User: The target is the Arabidopsis thaliana putative B3 domain-containing protein At3g28853.

Target sequence: MADNIDLELSLQTNHSMIINKRLTQSDVDYNNRLHLPKREFEQFILPEMEWELVMNLRNSVEVIVKDVNGNEYHVTLVKYQNGHYYFMGKWMDIVRAKGYKRDDEISLLWDKSNEVFYII

Starting minibinder: MNPKEALYKEYLEYSKRALKALGEQMKKDGVTDGKIIEARIQEHIAALKELYRLKLPSVKRKMAAAAKAAGLPQ

Backbone model:
Amino acid sequence: MADNIDLELSLQTNHSMIINKRLTQSDVDYNNRLHLPKREFEQFILPEMEWELVMNLRNSVEVIVKDVNGNEYHVTLVKYQNGHYYFMGKWMDIVRAKGYKRDDEISLLWDKSNEVFYII
Amino acid sequence: MNPKEALYKEYLEYSKRALKALGEQMKKDGVTDGKIIEARIQEHIAALKELYRLKLPSVKRKMAAAAKAAGLPQ
Repeated sequence: MADNIDLELSLQTNHSMIINKRLTQSDVDYNNRLHLPKREFEQFILPEMEWELVMNLRNSVEVIVKDVNGNEYHVTLVKYQNGHYYFMGKWMDIVRAKGYKRDDEISLLWDKSNEVFYII
Repeated sequence: MNPKEALYKEYLEYSKRALKALGEQMKKDGVTDGKIIEARIQEHIAALKELYRLKLPSVKRKMAAAAKAAGLPQ
């Protein structure tokens, strides 16, 4: 209960900044990257990010990802030259902790006030 | 000030700071080749314009939603 309070508050204030994804094999294998849906990311999340954060995506930015239990993970958010966005770095730590498989569905919420993602 | 004007002002002010910081970083890195300097500046300008372009529709949607909630014409 107490470990979910921050997520519940973030949902109340940030619910329109959620994207959903059905995980591909490449998202859960040894490539160590999550391919973020470009259209939804650019429409719903990126506009709510600070200018400096977005301007640094080409050089990658470390971001915090929290889960519903209050666990905190650090991954790298990057924009590649192909124009697509990825979590990288320690993304596989989340995959292993959650036991994610191909075809599992996740949701990502951006909490602009605290500059963290929630993975649901 | 309406939200579109506010976004444009924010874009101009951030762009000035970002280009100044880029120039300072290139000086710190010892970059003296004029072609390299120009290319990095143009790349940075293009990135700033792209970010403004991505933020503008979000602002427009928020303005339209606010106007609809207040009963104003779109």

Advisor: All structures and binding effects here are predictions, so experiments might show something different.

User: What do the binder mutations E10I, H44V, L51M and Y52I do in the first round?

Advisor: Their predicted effect is strongly negative. Originally, binder E10 hydrogen-bonds to target W51, binder L51 and Y52 rest against that tryptophan, and binder H44 touches target M55. The mutant has no reliable placement, perhaps because so much of this patch changes together.

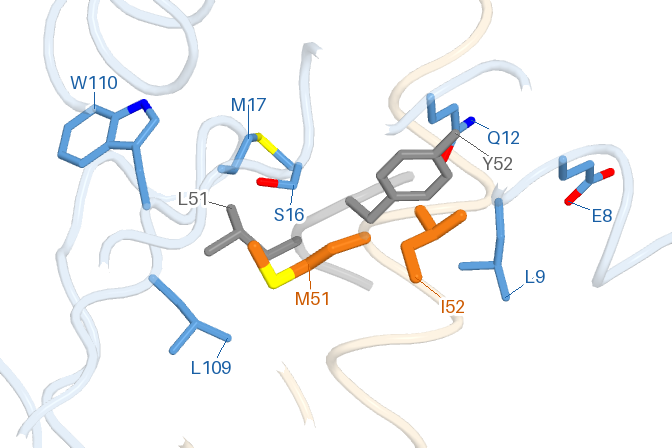
L51M and Y52I near target L9, M17 and W110, with the old binder overlaid on the new pose (old side chains gray, new orange, target blue). Throughout, dashed lines are the polar contacts of just the one model drawn; the text goes by what most predictions agree on, which may be fewer bonds.

User: What about E10A, L54W and P73K?

Advisor: They are predicted to be very harmful. Alanine cannot make binder E10's hydrogen bond, and tryptophan may crowd the spot where binder L54 meets target L46. Binder P73, in a loop, has no lasting contact to lose. The new binding geometry is uncertain.

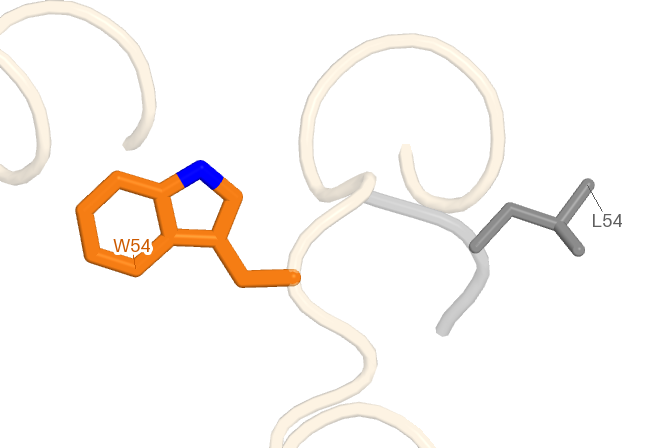
L54W, with the old binder overlaid on the new pose and no target residue close enough to draw.

User: And E10I, L51M, L54K and K55Y?

Advisor: The predicted effect is sharply negative, leaving no dependable pose. Binder K55, on the second helix, lies against target P47 and W51 and hydrogen-bonds to the backbone of target P47 and M49. A rigid tyrosine probably cannot do both jobs, though the other mutations may share the blame.

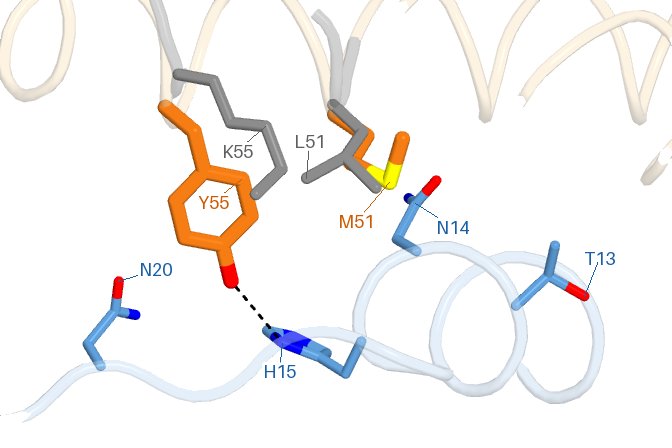
K55Y and L51M near target T13, N14, H15 and N20, with the old binder superimposed.

User: How do E13D, K20A, A47M and V59T fare?

Advisor: This set is predicted to be highly harmful. Binder M47 keeps alanine's contact with target M55 and reaches R58, while the other mutated sites make no stable contact. Despite new interactions elsewhere, binder L51 loses target M55, binder L54 loses target L46, and binder S58 loses its hydrogen bond to target E48. That rearrangement may be the cost.

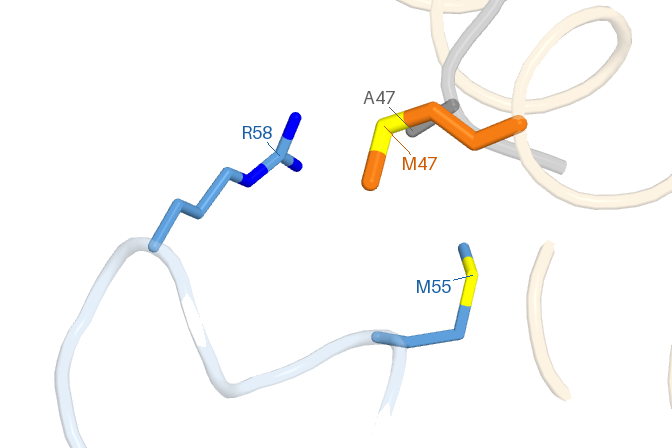
A47M beside target M55 and R58.

User: What happens with L51Y, K55Y and K62R?

Advisor: A large negative effect is predicted, and the binder's position becomes unclear. Arginine retains the charge that pairs binder K62 with target E48, so the likelier culprits are the bulky tyrosines, both replacing residues that lie against target W51.

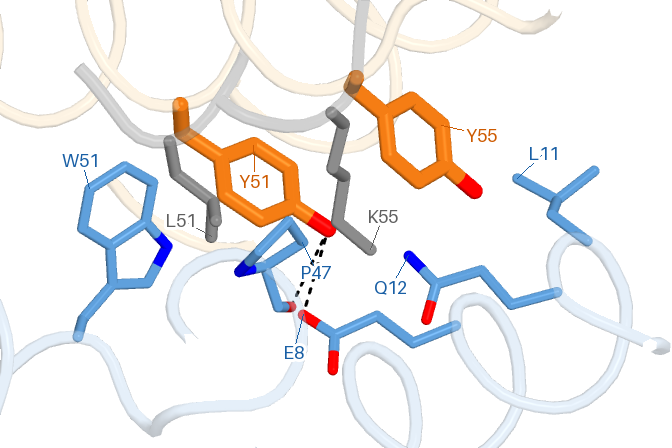
L51Y and K55Y near target Q12, P47 and W51, with the old binder superimposed.

User: What does L51I do alone?

Advisor: It is predicted to be very helpful, and this design replaces the start as the current lead. Like leucine, binder I51 nestles against target W51, V54 and M55. Binder E10 loses its packing against target W51 but keeps the hydrogen bond. These contacts don't explain the gain; isoleucine, which branches nearer the backbone, may fit this hydrophobic patch better.

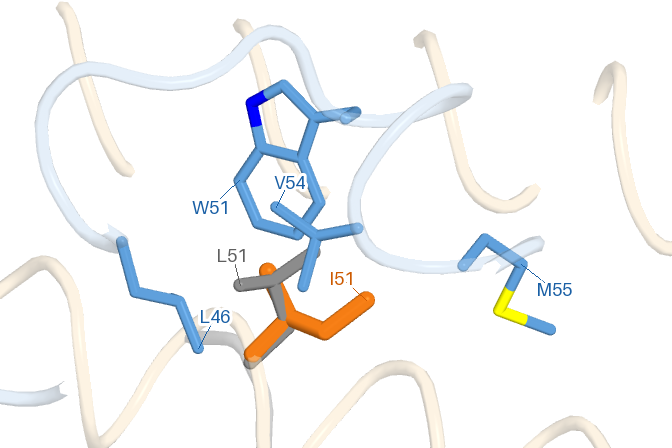
L51I among target L46, W51, V54 and M55.

User: On that lead, what about H44K, E50Q and L54F?

Advisor: The predicted effect is strongly negative. E50Q removes a negative charge near target E42, which looks sensible. However, the other mutations alter binder H44, against target M55, and binder L54, against target E42 and L46. Without a trustworthy pose, the cause stays open.

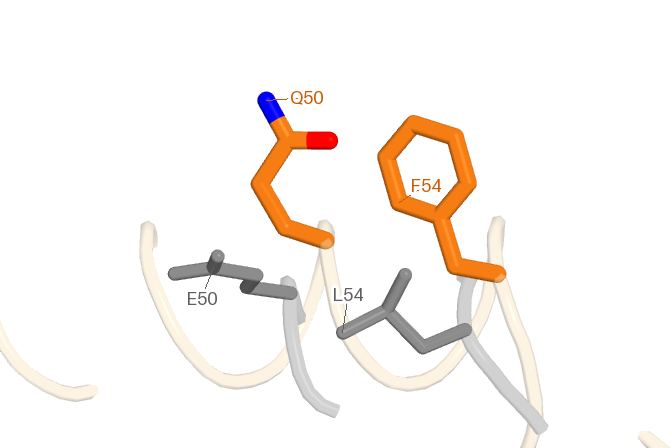
L54F and E50Q, with the old binder superimposed and no target residue within drawing range.

User: And L7F, L48I, I51M and K62W?

Advisor: Together they are predicted to be very harmful, with no settled binding arrangement. Binder L7 only grazes target W51, but binder L48 and I51 both cover target M55, and binder K62 forms a salt bridge with target E48. Reshaping that packing while removing the charge plausibly hurts.

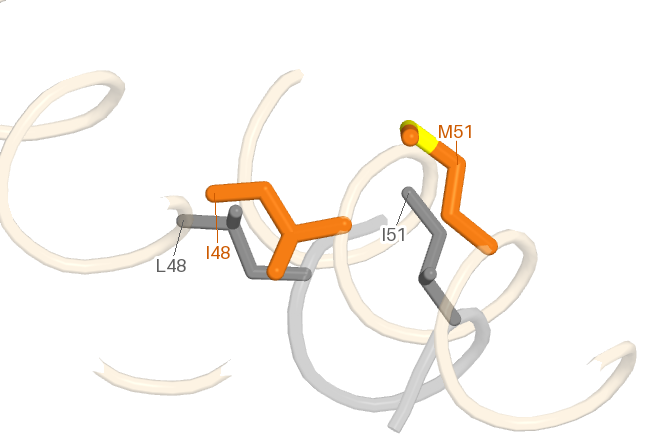
I51M and L48I, with the old binder overlaid and no target residue near enough to show.

User: How about E10W, S58R and K62W?

Advisor: Their predicted effect is heavily negative. They replace three polar partners: binder E10 hydrogen-bonds to target W51, while binder S58 and K62 both engage target E48. The larger replacements may disrupt those pairings, though their own contacts cannot be assigned reliably.

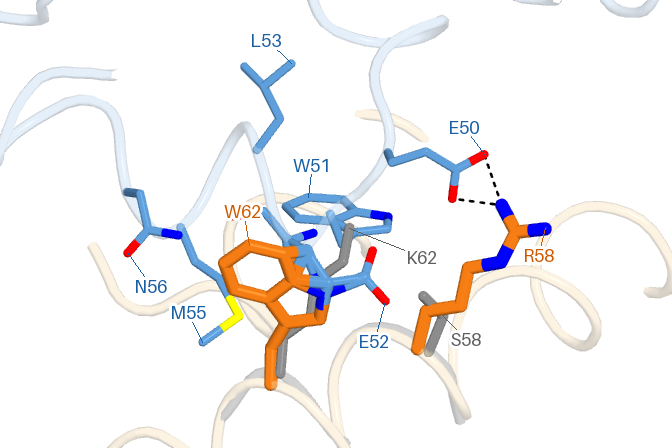
K62W and S58R near target E50, W51, E52 and M55, with the old binder overlaid.

User: What comes of A47W, E50G, I51Y and L54I?

Advisor: This round is predicted to be severely harmful, and the pose is uncertain. Binder A47 and I51 both touch target M55, where large aromatic rings may not fit. Glycine could also loosen the binder's second helix.

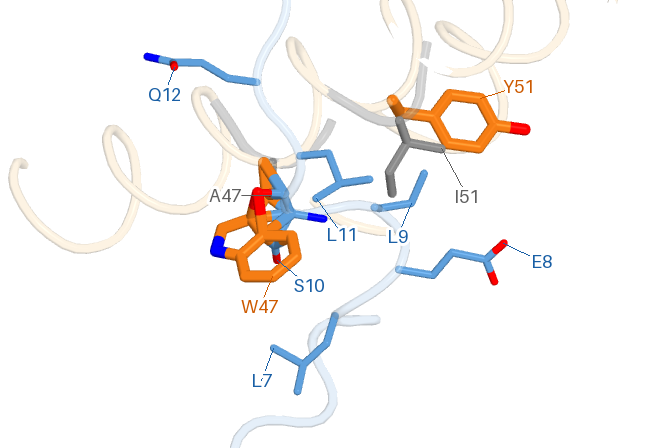
A47W and I51Y near target L7 through Q12, with the old binder overlaid.

User: What about K4A, K20A and A47Q?

Advisor: The predicted effect is slightly positive, so all three join L51I in the current lead. Binder Q47 preserves the contact with target M55 and adds packing and a hydrogen bond to target R58. Its amide suits that polar neighbor, but cannot take sole credit, since two first-helix lysines without stable target contacts also change.

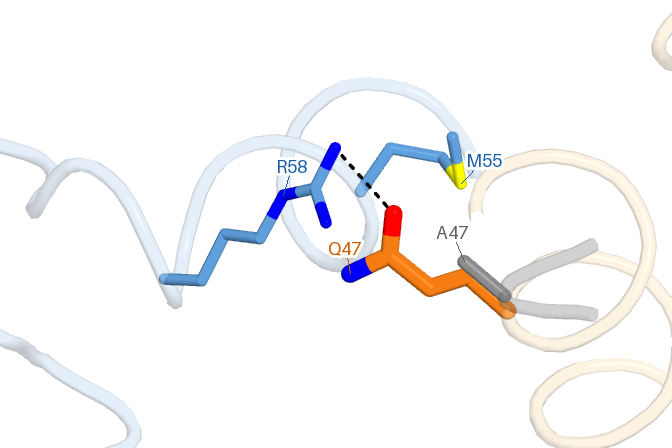
A47Q beside target M55 and R58.

User: And E13A, R40I, E43D and H44K?

Advisor: These are predicted to be harmful. The shorter binder D43 keeps glutamate's salt bridge to target R58 but loses its packing there. Binder K44 still touches target M55 but lacks histidine's hydrogen bond to R58, and binder positions 13 and 40 remain without steady contacts. A looser hold on target R58 may outweigh new polar links to target E52 and K79.

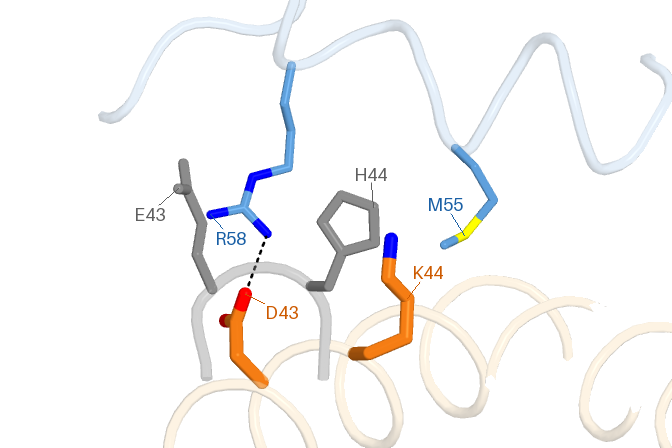
H44K and E43D beside target M55 and R58.

User: How do Q47M, K49E, V59T and A70L compare with the current lead?

Advisor: Their predicted effect is negative. Binder M47 touches target M55 and R58 without glutamine's hydrogen bond, and the other mutated sites make no lasting contact. Binder R61 also loses its hydrogen bond to the target Q43 backbone, although binder E50 gains a salt bridge to target K79. Both designs with M47 also carry V59T, so their effects cannot be separated.

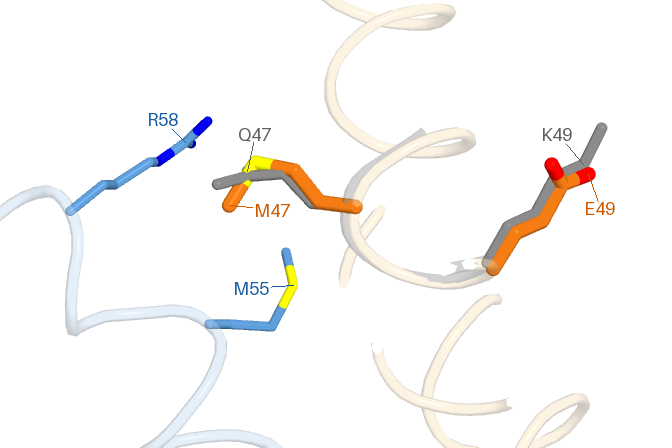
Q47M and K49E, shown with target M55 and R58.

User: What do K28A, R40I, H44K and P57A do?

Advisor: They are predicted to be slightly helpful and enter the current lead. Of these sites, only binder K44 steadily touches the target, at M55. Binder positions 44 and 47 lose their hydrogen bonds to target R58, but binder Y14 trades packing for a hydrogen bond to target E52, binder L48 reaches target W51, and binder R61 settles against target Q43.

Removing proline may steady the second helix. R40I and H44K also appear together in a losing design, so the accompanying mutations seem to decide the outcome.

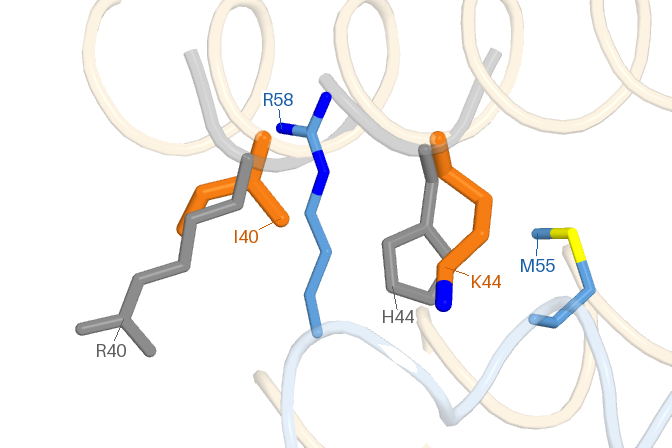
H44K and R40I, shown with target M55 and R58.

User: Which design is best overall?

Advisor: The current lead, carrying K4A, K20A, K28A, R40I, H44K, A47Q, L51I and P57A. Their combined predicted effect is strongly positive relative to the start, and the interface is modelled with confidence.

Final sequence: MNPAEALYKEYLEYSKRALAALGEQMKADGVTDGKIIEAIIQEKIAQLKEIYRLKLASVKRKMAAAAKAAGLPQ

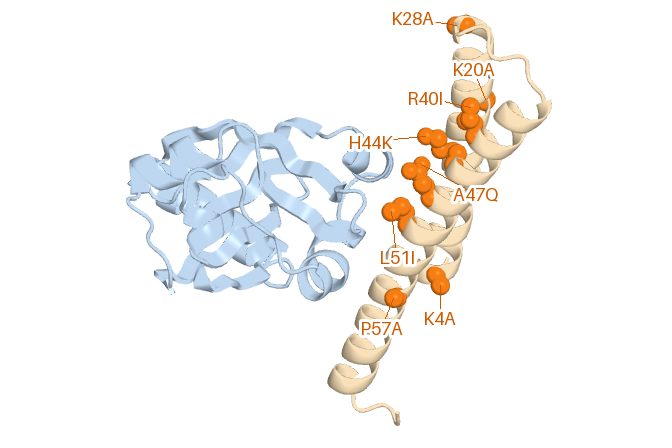
The whole final complex, with the target pale blue, the binder pale orange and side chains differing from the start as orange spheres.

User: What does this target want from a binder?

Advisor: The predictions favor close packing around target W51, V54 and M55, supplied by aromatic Y11 and Y14 and aliphatic L48 and I51 on the binder. Isoleucine at 51 is the only benefit shown in isolation. Binder K44 and Q47 also touch target M55, and binder L54 extends the patch to target L46.

Around this core, they favor polar partners: binder E10 for target W51, acidic E43 for target R58, small S58 and basic K62 for target E48, and long hydrogen-bond donors K55 and R61 for the target backbone.

They disfavor aromatics at binder positions 47, 51, 54 and 55, methionine at 47 or 51, and hydrophobic replacements for E10 or K62. Each of these warnings comes from combined mutations, so none is established individually.